# Reshaping a nanobody against an ASCH domain-containing protein

The target is an ASCH domain-containing protein from Pseudomonadota.

Target sequence: MADELGQLVLAGIKCATAGSVWSYESSGKGVPKPGDLSVVTDANDIPLCIIETVQVDVMPFSAVSEEFAATEGEGDGSLDYWRKVHVDFFTRECESSGRRFSQDMLLACERFRVVYPREAGTRTA

Starting nanobody, numbered sequentially along the chain: EVQLVESGGGLVQAGGSLRLSCVASGIIDRLSARAWYRQPPGNERDWVATIIGDGTFYADSVKGRFTVSRDNAKNTLYLQMNSLEPEDTATYYCWDDGEEIWGQGTLVTVSS

Predicted structure:
């Protein structure tokens, strides 16, 4: 799973990600901000690329749009797929932390671009 | 026990302004995300605004008209509401993400 998502980022298919606001807060790092740089790694922690956060929107789970789901680029890129996998993900995350999944829970919806290596993150026509 | 108490709601004419306050009592993480939600009569609760650290975020319907802020010395969250319209009529609730608690709500009615 981690290897697949990293390859989608390198291919320019995955250009966004969503995380719960409380998980960012509990990690001590806070919600991503435009200009932040992050290293994307494979399942063995080998660096694949560097991404730059371009935009962060905070919204409830229920408000995530078809356009954002397509930008995140997972599965078939649909909102239905996005909701299915993210209900499962956030439910497990909430259970491990003593919280409860809710359609109202706040997500940080981050859009990013690959900034290194220069060739990565660009879809071939 | 931590409690959130909203105040500042009332009746206001369209185009007017109100400032809502939400006072937190008890020991609370001053850096946790705080948010305003609203529940229009007969409808589901909608997210309005969130403050996280120095960052502020707004629903599209209120962006440019509402400003969320906080005064950590007073454990108080504010919502400055300008250019109010009848569709802003709702009970407004304060939410603390760290404690997962809601306030009791304060009613805002905007007349045309």

All structures and binding outcomes here are computational predictions, and none has been measured.

## CDR1 and CDR2

Does the p.Leu31Tyr mutant lose or gain affinity relative to the starting design? Neither, according to the prediction. In CDR1, both leucine and tyrosine only graze target Glu25. The backbone hydrogen bond from binder Ala33 to Glu25 disappears, but so does the close approach of binder Asp97 to that like charge. These effects may offset each other, and the starting design remains the running best.

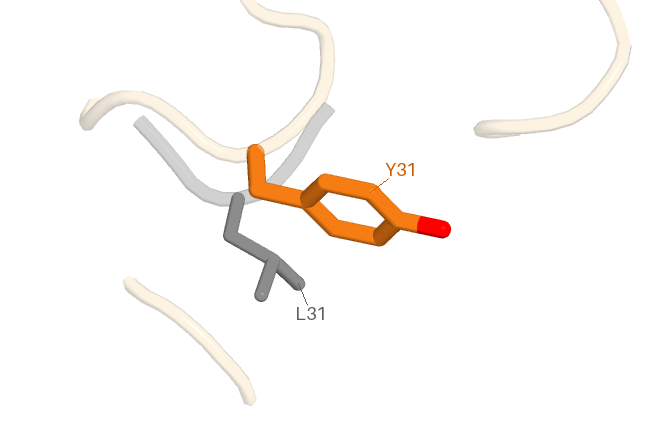
The p.Leu31Tyr change, with the old side chain gray and the new one orange; target residues, blue in close-ups, are too distant to be drawn here. Each close-up shows one of several predicted models, with close polar atoms joined by dashes; the text goes by what most predictions agree on, which may be fewer bonds.

Should p.Phe57Ile bind worse than the running best? Yes, it is predicted to bind worse. Binder Phe57, in CDR2, rests against target Val58, whereas the mutant cannot be placed reliably on the target. Isoleucine is also hydrophobic, so the flat shape of the ring may be what matters.

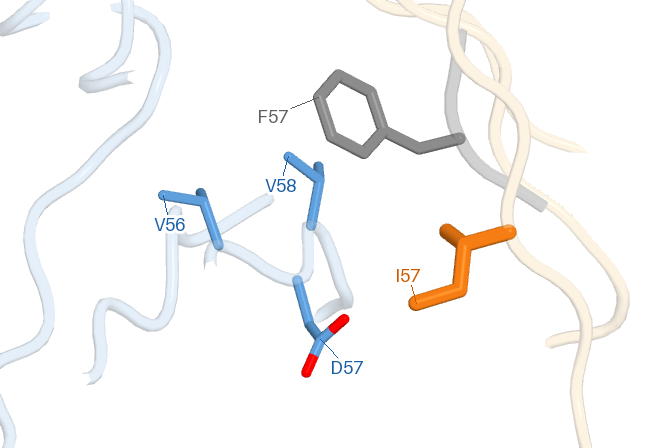
The p.Phe57Ile change beside target Val56, Asp57 and Val58.

Imagine a mutant that differs from the running best only by p.Thr50Arg and p.Phe57Leu. How would its affinity compare? Its predicted affinity is far lower. The original threonine lies against target Leu106 and the phenylalanine against Val58, but the mutant has no dependable pose. A long, charged arginine may suit this hydrophobic patch poorly, though the pair cannot tell us which change does the harm.

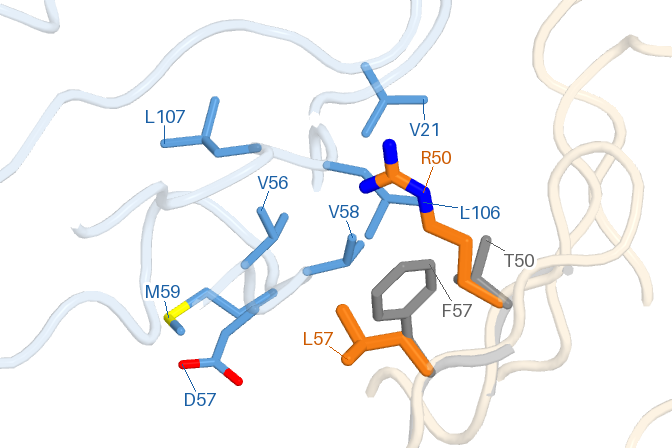
The p.Thr50Arg and p.Phe57Leu changes, laid onto the earlier design's pose, near target Val21, Val58 and Leu106.

Would you expect p.Phe57Leu alone to destabilise the complex? Yes, the complex is predicted to be greatly destabilised. No convincing arrangement replaces the ring's contact with target Val58, so leucine is enough for a large loss without the arginine. As with isoleucine, a branched aliphatic side chain seems a poor substitute for an aromatic one.

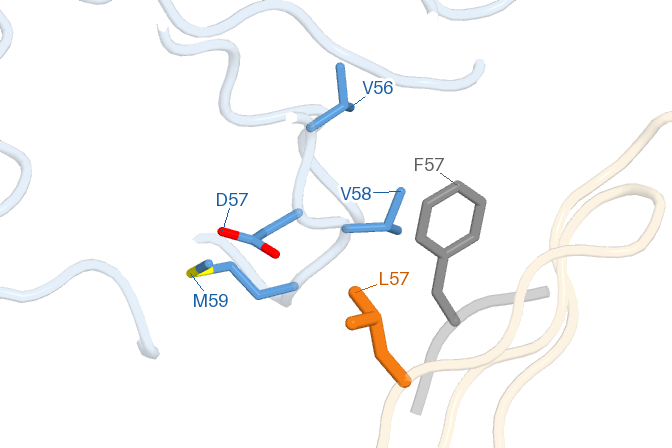
The p.Phe57Leu change beside target Val56, Asp57, Val58 and Met59.

## Around target Glu25 and Arg99

What is p.Asp97Thr likely to do to binding? It is predicted to diminish it. Binder Asp97, in CDR3, forms a salt bridge and a backbone hydrogen bond with target Arg99, while sitting near the negative Glu25. Threonine removes both the attraction and the repulsion, and branches close to the backbone. Its placement is uncertain, so the cause stays open.

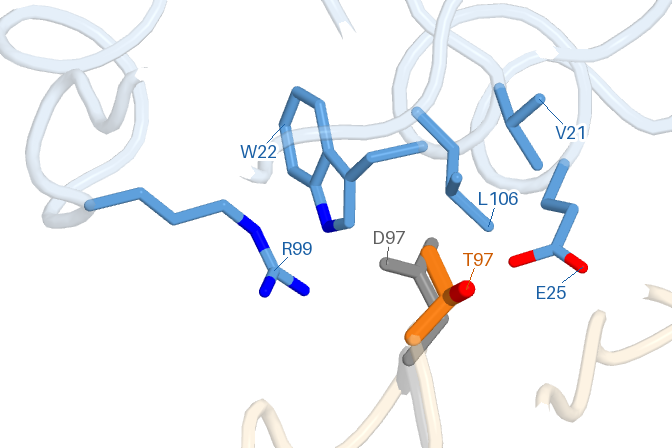
The p.Asp97Thr change among target Trp22, Glu25, Arg99 and Leu106.

How does a mutant with p.Leu31His and p.Ser32Lys compare with the running best? It falls short in predicted affinity. Both original CDR1 residues only brush target Glu25. Lysine could in principle pair with that glutamate, but no trustworthy pose emerges, and the light original contacts do not explain the loss.

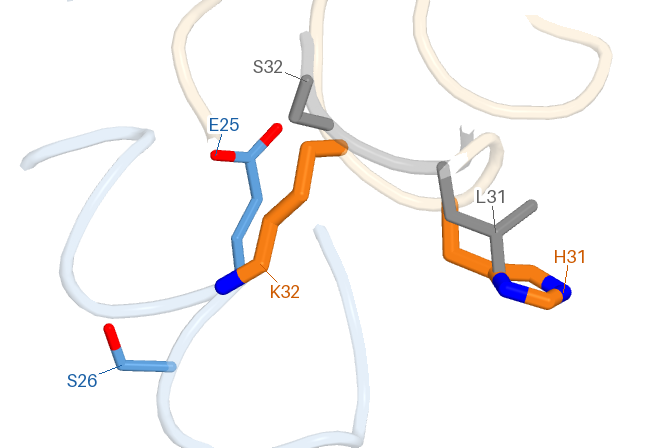
The p.Leu31His and p.Ser32Lys changes near target Glu25 and Ser26.

Does combining p.Thr50Ser with p.Asp97Leu lose or gain affinity? It loses affinity in the prediction. Serine trims a methyl group from the residue touching target Leu106, while leucine puts a nonpolar group near the charged Glu25 and Arg99. Either could be costly, and the new contacts are unresolved.

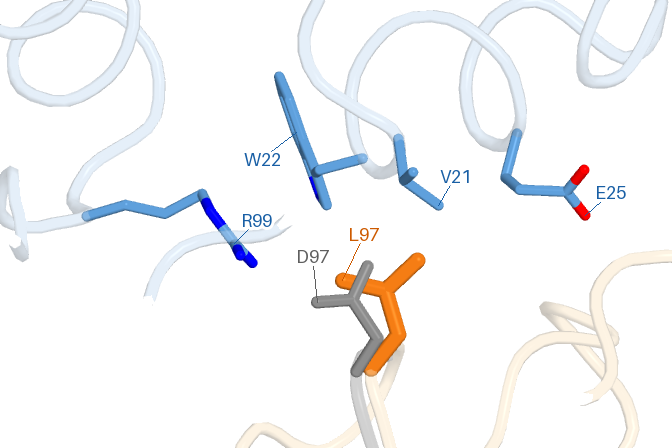
The p.Asp97Leu change near target Val21, Trp22, Glu25 and Arg99.

Should p.Asp97Lys bind worse than the running best? Yes, predicted binding is far worse, with no settled pose. Reversing the charge might attract target Glu25, but it replaces the partner of Arg99 with a long, positive side chain. Repulsion and crowding are plausible reasons.

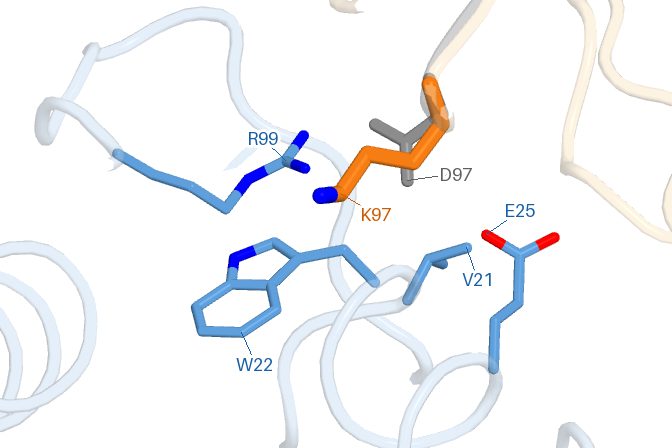
The p.Asp97Lys change, laid onto the earlier design's pose, near target Trp22, Glu25 and Arg99.

Suppose the only change is p.Asp97Gly. How would affinity compare? It is computed to be lower, and the binder's position becomes unclear. Glycine offers no side-chain contact in exchange for the salt bridge to target Arg99, and it may also loosen the loop.

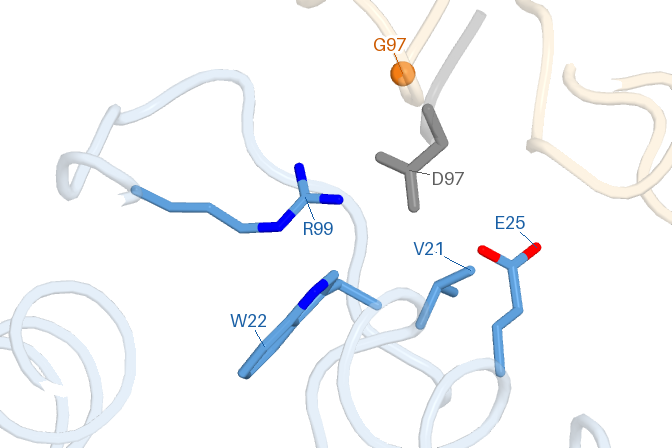
The p.Asp97Gly change near target Val21, Trp22, Glu25 and Arg99.

Would p.Ala33Leu together with p.Asp97Tyr destabilise the complex? Yes, the modelled complex is less stable. In the running best, binder Ala33 hydrogen-bonds through its backbone to target Glu25, and Asp97 pairs with target Arg99. Both replacements add bulk and might crowd this region, but there is no reliable structure to confirm it.

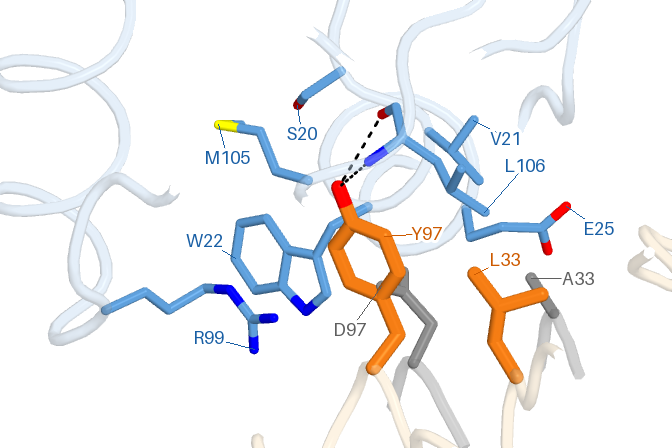
The p.Ala33Leu and p.Asp97Tyr changes among target Val21, Trp22, Glu25, Arg99 and Leu106.

What are p.Ala35Glu and p.Asp97Ser likely to do together? They are expected to diminish binding sharply. Binder Ala35 just reaches target Leu106, an unpromising neighbour for a charged glutamate, and serine cannot form a salt bridge to target Arg99. The mutant's contacts are uncertain, and neither change can be blamed alone.

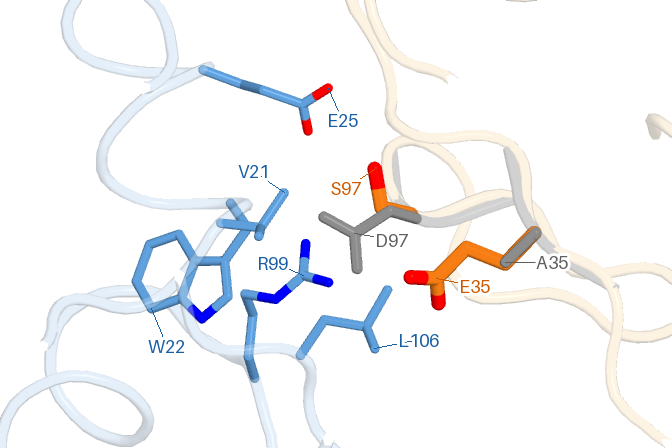
The p.Ala35Glu and p.Asp97Ser changes, laid onto the earlier design's pose, near target Glu25, Arg99 and Leu106.

How does p.Asp97Asn compare with the running best? It far outperforms it in predicted affinity and becomes the new running best. Asn97 gives up the bonds to target Arg99 and instead nestles against Trp22 and Glu25, making a backbone hydrogen bond to the first and a hydrogen bond to the second.

Binder Gly98 now supplies a backbone hydrogen bond to Arg99. Binder Glu100 shifts its packing from Arg99 to Trp22 while keeping its own salt bridge, although binder Thr50 loses contact with target Leu106. Asparagine has nearly the shape of aspartate but is neutral and can donate hydrogen bonds, so it probably turns repulsion from Glu25 into a favourable contact.

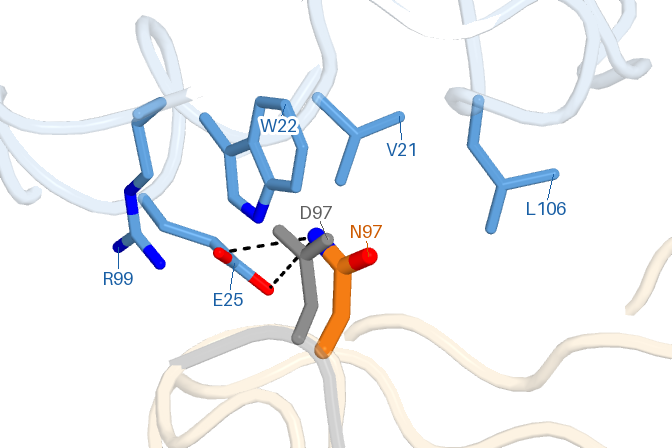
The p.Asp97Asn change among target Trp22, Glu25, Arg99 and Leu106.

## CDR3 and CDR2

Does a mutant with p.Asn97Tyr and p.Glu100Thr lose or gain affinity against this running best? It is predicted to lose a great deal, and no credible pose is found. Tyrosine replaces the compact amide beside target Trp22 and Glu25, while threonine removes the charge that pairs with Arg99. Both may contribute.

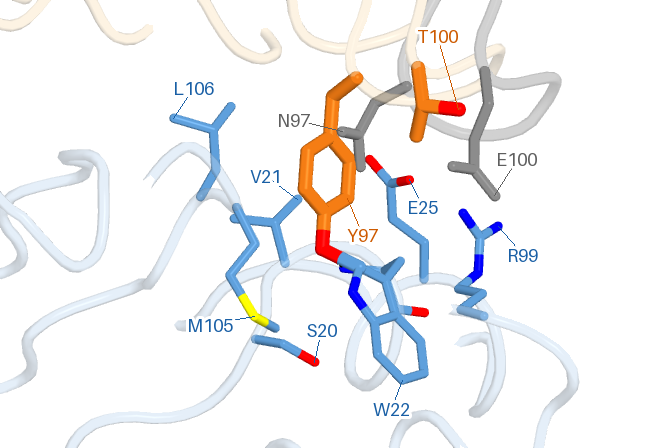
The p.Asn97Tyr and p.Glu100Thr changes near target Trp22, Glu25, Arg99 and Met105.

Should a mutant with p.Phe57Tyr and p.Gly98Asp bind worse? No, it is predicted to bind better, and both changes join Asn97 in the running best. Binder Tyr57 preserves the ring's packing against target Asp57 and Val58. Binder Asp98 keeps the backbone hydrogen bond to target Arg99, though it brings a like charge near Glu25.

Elsewhere, binder Tyr37 and Trp47 gain contacts with target Pro60 and Ala63, respectively, and binder Thr50 hydrogen-bonds to the backbone of target Val58. Binder Ala33 and Asn97 lose their hydrogen bonds to target Glu25, and binder Ile52 leaves target Val31. The gain may reflect better seating around Val58 and Pro60, but it cannot be assigned to either change.

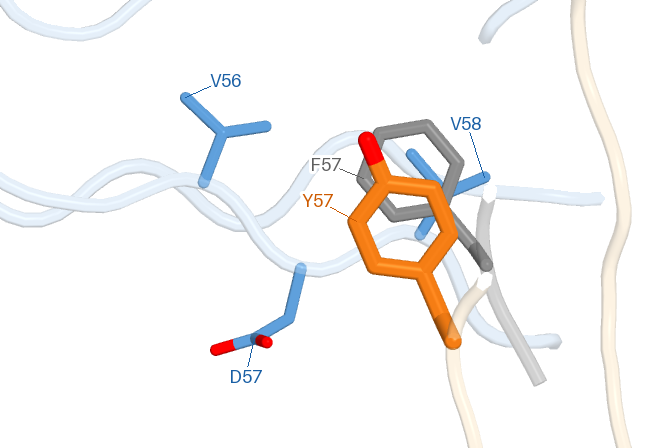
The p.Phe57Tyr change beside target Val56, Asp57 and Val58.

Imagine adding only p.Glu100Trp. How would affinity compare? It is computed to be far lower. Glu100 touches target Trp22 and forms a salt bridge with Arg99. Tryptophan instead lies against target Arg99 and Met105 and hydrogen-bonds to the backbone of target Arg100. Binder Tyr37 and Trp95 also lose their packing with target Pro60 and Asp104, and binder Thr50 loses its hydrogen bond to target Val58. The new contacts apparently cannot repay these losses.

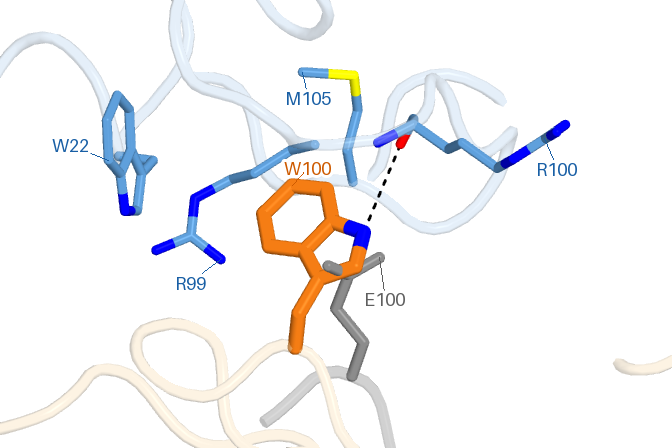
The p.Glu100Trp change among target Trp22, Arg99, Arg100 and Met105.

Would you expect p.Tyr57Gly with p.Asp98Met to destabilise the complex? Yes, it is predicted to be less stable. Without the ring, binder position 57 hardly reaches target Val58. Methionine keeps the backbone bond to target Arg99 and leans on Glu25 without charge repulsion.

Binder Ala33 and Ile52 recover their contacts with target Glu25 and Val31, and binder Leu31 meets target Gly28. However, the contacts that binder Tyr37, Trp47 and Thr50 gain in the running best disappear. Losing the ring is a plausible cause, though the two changes are not separated.

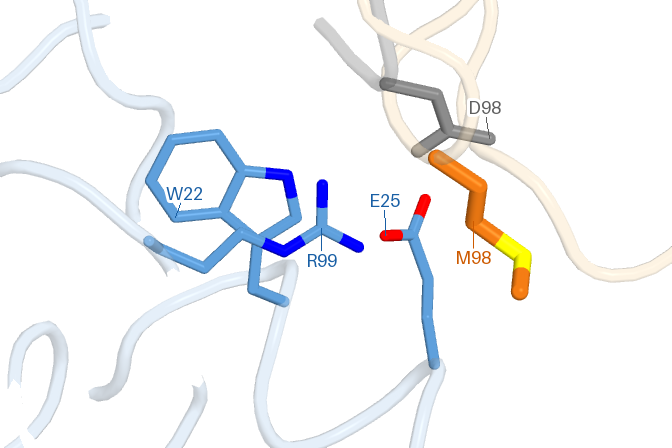
The p.Asp98Met change near target Trp22, Glu25 and Arg99.

## The whole interface

The best design overall carries p.Phe57Tyr, p.Asp97Asn and p.Gly98Asp. It is predicted to bind far better than the start, with a confidently modelled interface.

Final sequence: EVQLVESGGGLVQAGGSLRLSCVASGIIDRLSARAWYRQPPGNERDWVATIIGDGTYYADSVKGRFTVSRDNAKNTLYLQMNSLEPEDTATYYCWDNDEEIWGQGTLVTVSS

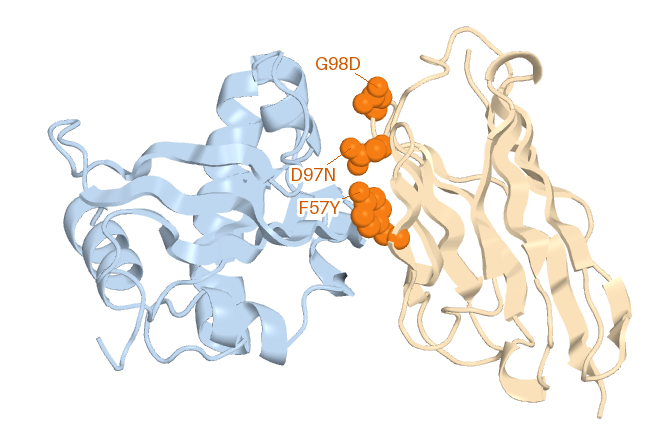
The final complex, with the target pale blue, the binder pale orange and the side chains that differ from the start as orange spheres.

Along the target surface from Asp57 to Ala63, the predictions favour an aromatic ring at binder position 57. Binder Thr50 and Ile52 join it at target Val58, while framework Tyr37 and Trp47 cover target Pro60. Elsewhere, binder Trp95 and Trp102 rest against target Asp104. These supporting residues are never changed alone, so their preferences are less certain.

In CDR3, the predictions favour a compact, neutral amide at position 97, which in the final model packs against and hydrogen-bonds with target Trp22 and Leu106. Target Arg99 is held by the backbone of binder position 98, where aspartate is accepted alongside Tyr57, and by a glutamate at binder position 100. The predictions argue against aliphatic replacements at 57, lysine, threonine or glycine at 97, and trading the salt bridge at 100 for a bulky ring.